# Editing a nanobody against a trafficking protein particle complex subunit from Gamasina

Target: MAVALALINKDNSPLYLRTVAEPANGEVAHKLLYMLHTSLDVVEEKVNSSVPGKNDSRDLCLGVLYSLDEYKLYGYVTNTKIKIVIIVELGVAVQFRDNDLRNWFNRLHQAYTEVISNPFYVAGEEIKSKKFEAVVNDIMRKQ

Starting nanobody, the binder (both chains numbered sequentially): QVQLVESGGGLVQPGRSLRLSCAASGYDISFHRAAWYRQAPGKQRELVASITLLDRTNYADSVKGRFTISRDNGKNTVYLQMNSLKPEDTAVYYCNVNRDEYWGQGTQVTVSS

Co-folded model of the target and the binder:
Amino acid sequence: MAVALALINKDNSPLYLRTVAEPANGEVAHKLLYMLHTSLDVVEEKVNSSVPGKNDSRDLCLGVLYSLDEYKLYGYVTNTKIKIVIIVELGVAVQFRDNDLRNWFNRLHQAYTEVISNPFYVAGEEIKSKKFEAVVNDIMRKQ
Amino acid sequence: QVQLVESGGGLVQPGRSLRLSCAASGYDISFHRAAWYRQAPGKQRELVASITLLDRTNYADSVKGRFTISRDNGKNTVYLQMNSLKPEDTAVYYCNVNRDEYWGQGTQVTVSS
């Protein structure tokens, strides 16, 4: 199940962060930040190590960025260098499907595109759109 | 060398509480799943409770609402609070860290009149 997701600007400043539940304490919050910061390093490595001309592929999904115990982090980078990271908790009895993940990334990317189409939205600022929140709520509730 | 040492087991009357502790040494548990398993005589070892590195918990149906798993990473210790104990909770309880990798020696819990 998706337990956290983040949208991150090209300068690595956060645009949006959502967790399935409030962190139990400050230590859990620090662990989430550690995992997200580590994922951004891996995103940079994957983008920089791509074969010349392959960075423009139709598939913006980077796959698994890394794993930490029961958690996998998946990455996605738009052509405008917006990064999307989803943290998935693997269940013992339920297999997570790659198609679900691609659907989630595509829906988040489209929702972000609608945010930046609003002329009153200032690029680089935190996302506060209710329509965007509705997409996030649907992704995180339907697990 | 890694050691997991369980403590807090014993003989108690039905309806009472016990708190099990699992102190780890030689291994930092902060970024790993921890769990409590139990094994009663003649039965297979079963998962009782688990806690992820993000403190998400899972419980066997037979203990939900009565048992609580927790961790204190500053003390490198995992706990199992067992309330409203029943005779069927009688077993050896084992601490486990990092799924199948590290196990304690076990602590006996006996619930009897």

The structures and binding effects described here may be plausible, but all are computed rather than measured.

## Phe31Trp and Asn98Lys

In the binder's CDR1, Phe31 packs against target Lys31, Tyr34 and Leu68. In CDR3, Asn98 only grazes target Asp69. How do these edits affect binding?

Result: Very positively, by prediction, and this variant becomes the current lead. Trp31 keeps those contacts and also reaches target Met35, while Lys98 stays peripheral. The larger ring may cover more nonpolar surface, though neither edit is tested alone.

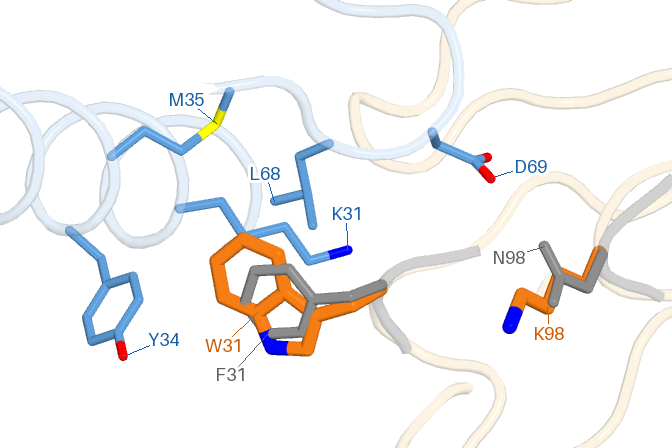
Phe31Trp and Asn98Lys with target Lys31, Tyr34, Met35, Leu68 and Asp69, showing old side chains gray, new ones orange and target residues blue. In every panel, a dashed line is a polar contact in that particular model; the text follows the consensus of the predictions, so the two can differ.

## Ser30Thr and Leu53Trp

Binder Ser30 (CDR1) and Leu53 (CDR2) both hydrogen-bond through the backbone to target Lys31. Leu53 also rests on target Leu68, Asp69 and Tyr71. How does this variant compare with the current lead?

Result: Its predicted affinity falls far short. No reliable binding arrangement emerges. Tryptophan may be too bulky here, but threonine could also contribute.

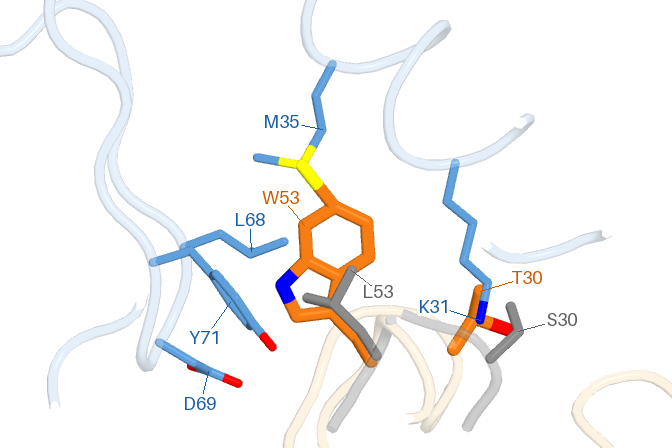
Ser30Thr and Leu53Trp with target Lys31, Leu68 and Tyr71.

## Leu54Met and Arg56Tyr

In CDR2, Leu54 lies against target Lys31, Leu32 and Tyr71. Arg56 touches target Val3 and Val20 and forms a salt bridge with Glu89. Would this variant be preferred?

Result: No, the current lead is predicted to bind far better. The variant cannot be placed confidently. Tyrosine cannot form the salt bridge, a plausible cost that is inseparable here from the methionine's effect.

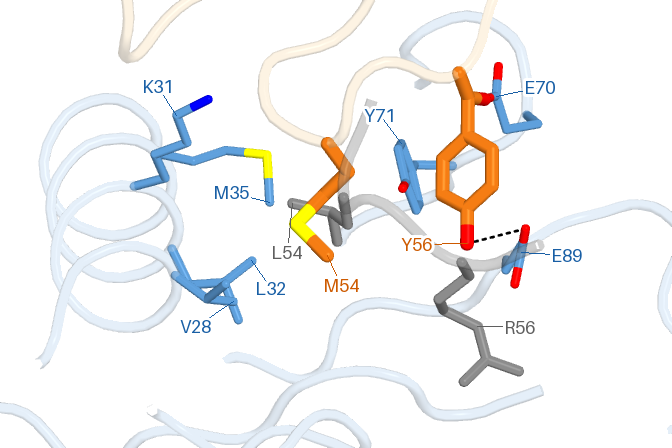
Leu54Met and Arg56Tyr with target Leu32, Tyr71 and Glu89.

## Arg33Asn and Leu54Phe

Arg33, in CDR1, packs on target Glu70 and makes a backbone hydrogen bond to Asp69. Leu54 sits between target Lys31, Leu32 and Tyr71. Do these edits reduce binding?

Result: Yes, predicted binding drops. The binder shifts, with Asn33 hydrogen-bonding to target Glu70 and Leu90, and Phe54 meeting target Val3, Val28, Leu32, Met35 and Glu89. The new contacts apparently fail to offset the losses, which include binder Thr52's hydrogen bond to target Tyr71.

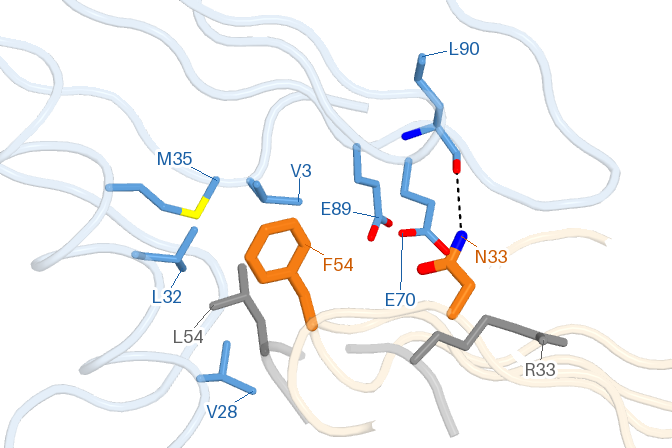
Arg33Asn and Leu54Phe with target Leu32, Met35, Glu70 and Leu90.

## Leu54Met and Asp55Leu

Next to Leu54 and its contacts with target Lys31, Leu32 and Tyr71, binder Asp55 hydrogen-bonds to target Asn25 and touches Val28. Where does this variant stand?

Result: Far behind the current lead in predicted binding, with no dependable pose. Leucine's side chain cannot hydrogen-bond, and methionine is more flexible than the leucine it replaces. Either could matter.

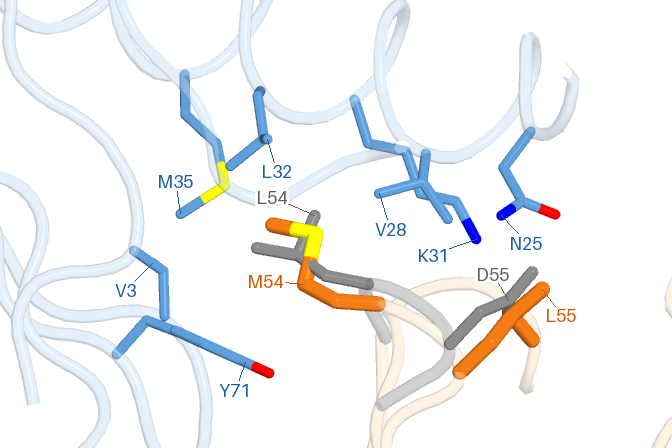
Leu54Met and Asp55Leu with target Asn25, Val28 and Leu32.

## Thr52His

Thr52, in CDR2, nestles against target Glu70 and Tyr71, hydrogen-bonding to the latter. In which direction does histidine push binding?

Result: Sharply downward, by prediction. The complex cannot be modelled with confidence. An imidazole ring probably needs more room than this position offers.

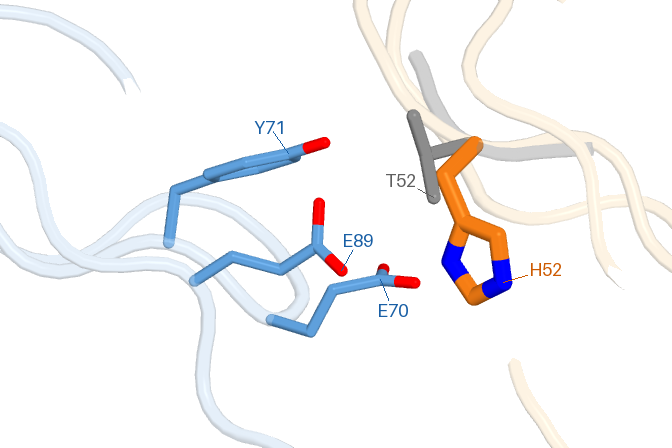
Thr52His laid onto the earlier design's pose, with target Glu70, Tyr71 and Glu89.

## Arg56Val

Binder Arg56 reaches target Val3 and Val20 and pairs its charge with Glu89. How does valine affect binding?

Result: Very negatively, in the prediction. Val56 merely brushes target Tyr71. Being short and uncharged, it replaces neither the packing nor the salt bridge, which likely explains the drop.

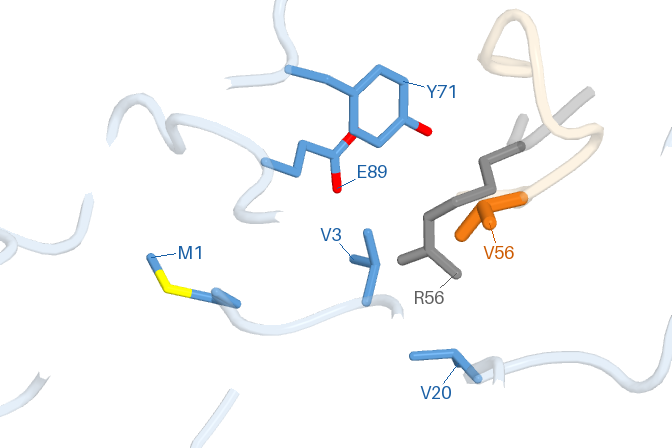
Arg56Val with target Val3, Val20, Tyr71 and Glu89.

## Ser30Val and Leu53Phe

Both original residues make backbone hydrogen bonds to target Lys31, and Leu53 packs on target Leu68, Asp69 and Tyr71. How does this variant compare with the current lead?

Result: It falls short in predicted affinity. Both bonds survive, and Phe53 adds packing on target Lys31 and Met35. The contacts do not explain the decline.

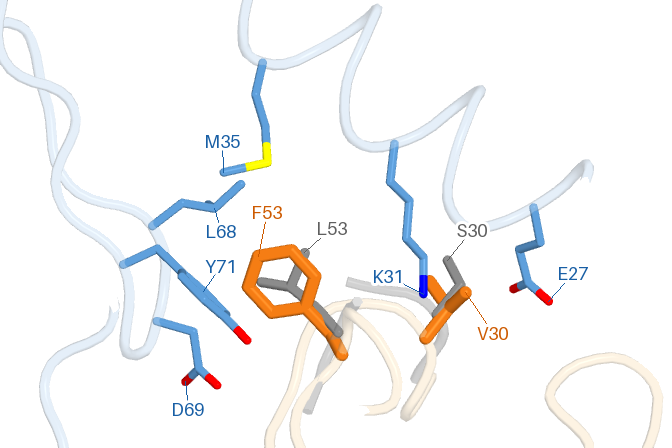
Ser30Val and Leu53Phe with target Lys31, Met35, Leu68 and Tyr71.

## His32Val

His32, in CDR1, makes only glancing contact with target Asp69. Would the valine variant be preferred?

Result: Yes, it is predicted to bind better and becomes the current lead. Val32 packs on target Asp69, and binder Arg99 on target Glu70, although binder Thr52 and Leu53 lose some contact with that loop. A compact, branched side chain may fit there more snugly than a ring.

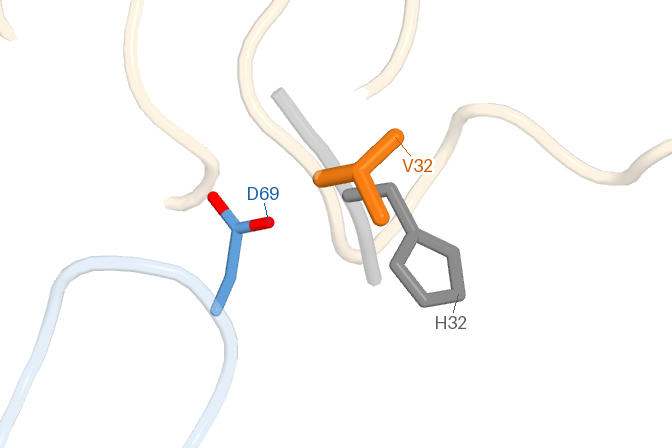
His32Val with target Asp69.

## Ser30Phe

Binder Ser30 engages target Lys31 only through a backbone hydrogen bond. Does phenylalanine reduce binding?

Result: Yes, it lowers predicted binding. Phe30 keeps the bond and packs on target Glu27 and Lys31, but framework Asn73 loses its packing on target Glu27, as does binder Arg99 on target Glu70. The ring may gain contacts at the expense of fit elsewhere.

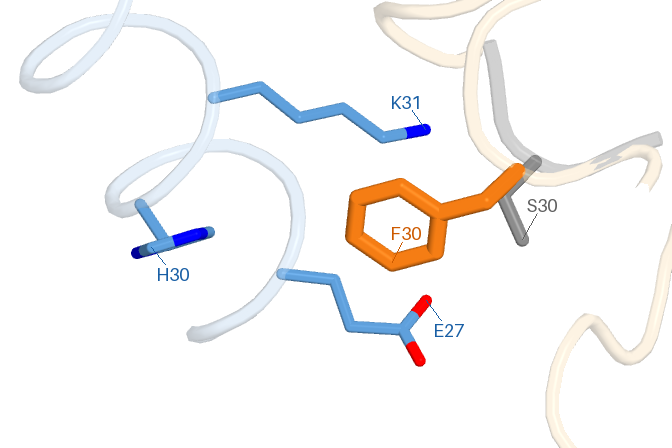
Ser30Phe with target Glu27, His30 and Lys31.

## Ser30Asp and Val32Ala

Binder Ser30 has its backbone bond to target Lys31, while Val32 leans on target Asp69. Where does this variant stand?

Result: Behind the current lead in predicted binding. Asp30 gains a salt bridge to target Lys31 but sits near the like charge of Glu27, and Ala32 scarcely reaches target Asp69. Repulsion, lost packing or both may be responsible.

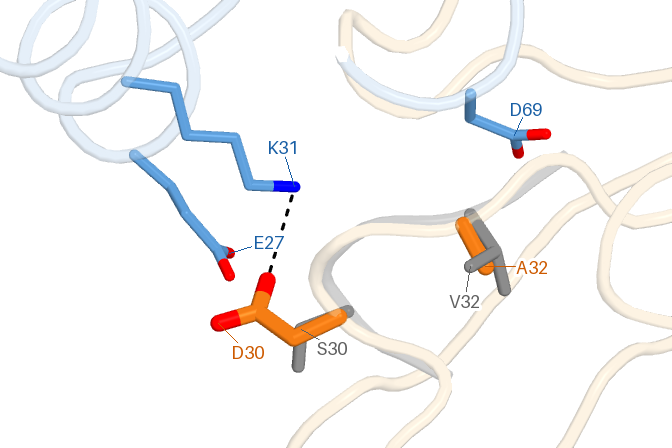
Ser30Asp and Val32Ala with target Glu27, Lys31 and Asp69.

## Thr52Ser

Binder Thr52 both touches and hydrogen-bonds to target Tyr71. In which direction does serine push binding?

Result: Upward, by prediction, so this variant becomes the current lead. Ser52 keeps both interactions, and neighboring Leu53 regains contact with target Asp69. Removing a methyl group while keeping the hydroxyl may let CDR2 settle closer, consistent with histidine's poor showing.

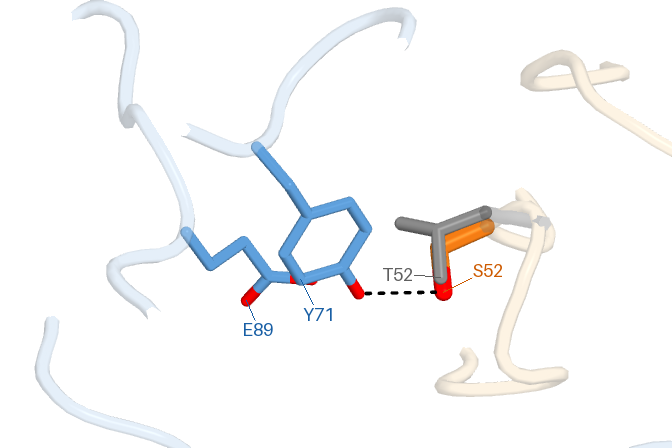
Thr52Ser with target Tyr71 and Glu89.

## Arg33Ser

Binder Arg33 lies along target Glu70, with a backbone hydrogen bond to Asp69. How does serine affect binding?

Result: Very negatively, according to the prediction. Ser33 hydrogen-bonds to both acidic residues, yet binder Val32 and Leu53 stop packing on target Asp69, and binder Arg99 loses its salt bridge to target Glu70. The long, positive side chain may help seat the binder on this acidic loop.

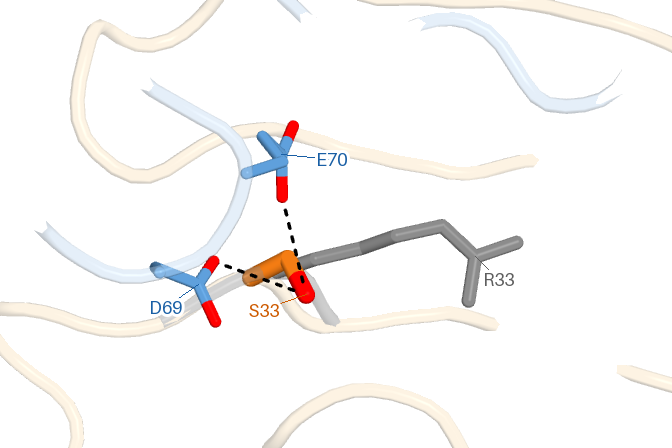
Arg33Ser with target Asp69 and Glu70.

## Ser52Ile and Leu53Ile

Binder Ser52 hydrogen-bonds to target Tyr71, and Leu53 packs on target Leu68, Asp69 and Tyr71. How does this variant compare with the current lead?

Result: Its predicted affinity falls far short, and no trustworthy pose emerges. Ile52 adds bulk and lacks a hydroxyl, while Ile53 branches closer to the backbone. Either could disturb the fit.

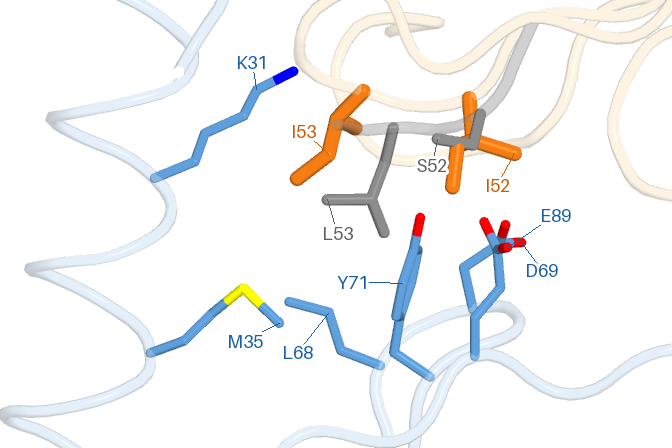
Ser52Ile and Leu53Ile laid onto the earlier design's pose, with target Leu68, Asp69 and Tyr71.

## Arg56Lys

Binder Arg56 packs on target Val3 and Glu89, forming a salt bridge with the latter. Would the lysine variant be preferred?

Result: No, the current lead is expected to bind far better. Lys56 keeps the salt bridge but loses target Val3. Charge alone seems insufficient, and arginine's reach and flat guanidinium group probably matter too.

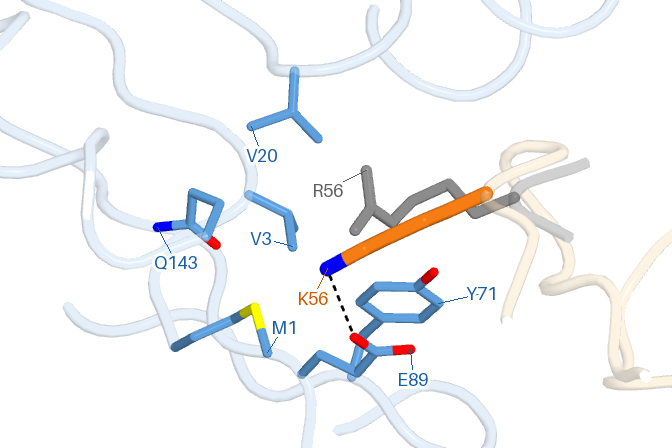
Arg56Lys with target Val3, Val20 and Glu89.

## Leu54Ile

Binder Leu54 fits among target Val28, Lys31, Leu32 and Tyr71. Does isoleucine reduce binding?

Result: Yes, modelled binding weakens. Ile54 trades target Lys31 for Val3, while binder Leu53 loses its packing on target Leu68, and binder Arg56 on target Val3 and Glu89. Moving the branch point seems to unsettle the neighbors.

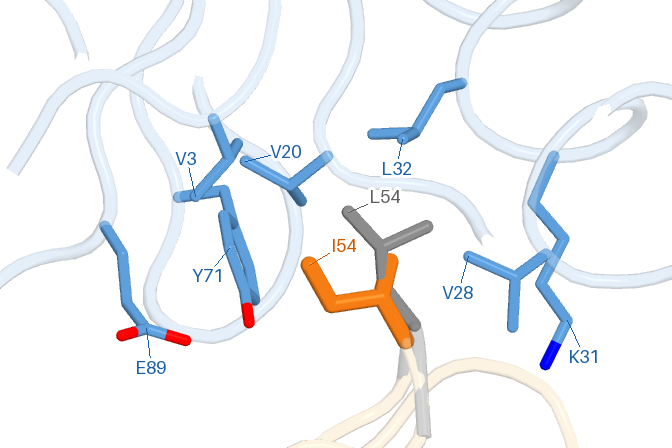
Leu54Ile with target Val3, Val28, Lys31, Leu32 and Tyr71.

## The final design

The best design carries Phe31Trp, His32Val, Thr52Ser and Asn98Lys. Its interface is modelled confidently, and it is predicted to bind far better than the starting nanobody.

Final sequence: QVQLVESGGGLVQPGRSLRLSCAASGYDISWVRAAWYRQAPGKQRELVASISLLDRTNYADSVKGRFTISRDNGKNTVYLQMNSLKPEDTAVYYCNVKRDEYWGQGTQVTVSS

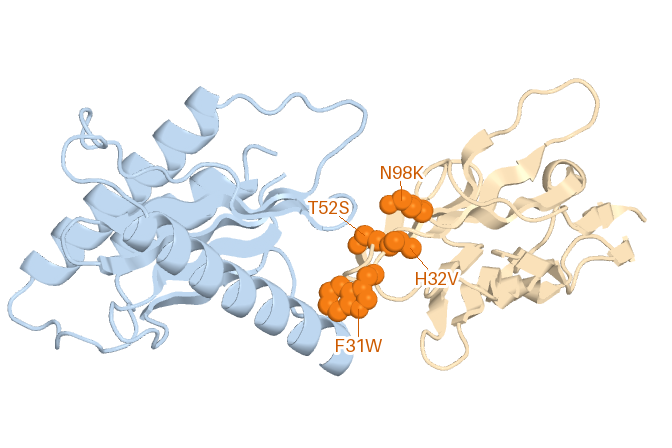
The whole final complex, with the target pale blue, the binder pale orange and side chains that differ from the start as orange spheres.

## What this target wants

In CDR2, the predictions favor a small hydroxyl side chain at 52 for target Tyr71, leucines at 53 and 54 against the target's Leu68, Tyr71 and helix around Lys31, and arginine at 56 for target Val3 and Glu89. Binder Asp55 adds a hydrogen bond to target Asn25.

In CDR1, they favor a small serine at 30, valine at 32 and arginine at 33, which joins CDR3's Arg99 against the target's acidic Asp69–Glu70 loop. Trp31 covers target Lys31, Tyr34 and Leu68, though its benefit is seen only together with Lys98. Framework Asn73 hydrogen-bonds to target Glu27.

The predictions disfavor bulk at binder positions 30 and 52, replacing the arginines at 33 or 56, and even swapping Leu54 for its isomer. Variants with aromatic rings at 53 or 54 also fare worse, though always alongside another edit. Extra contacts appear to help only when the surrounding fit survives.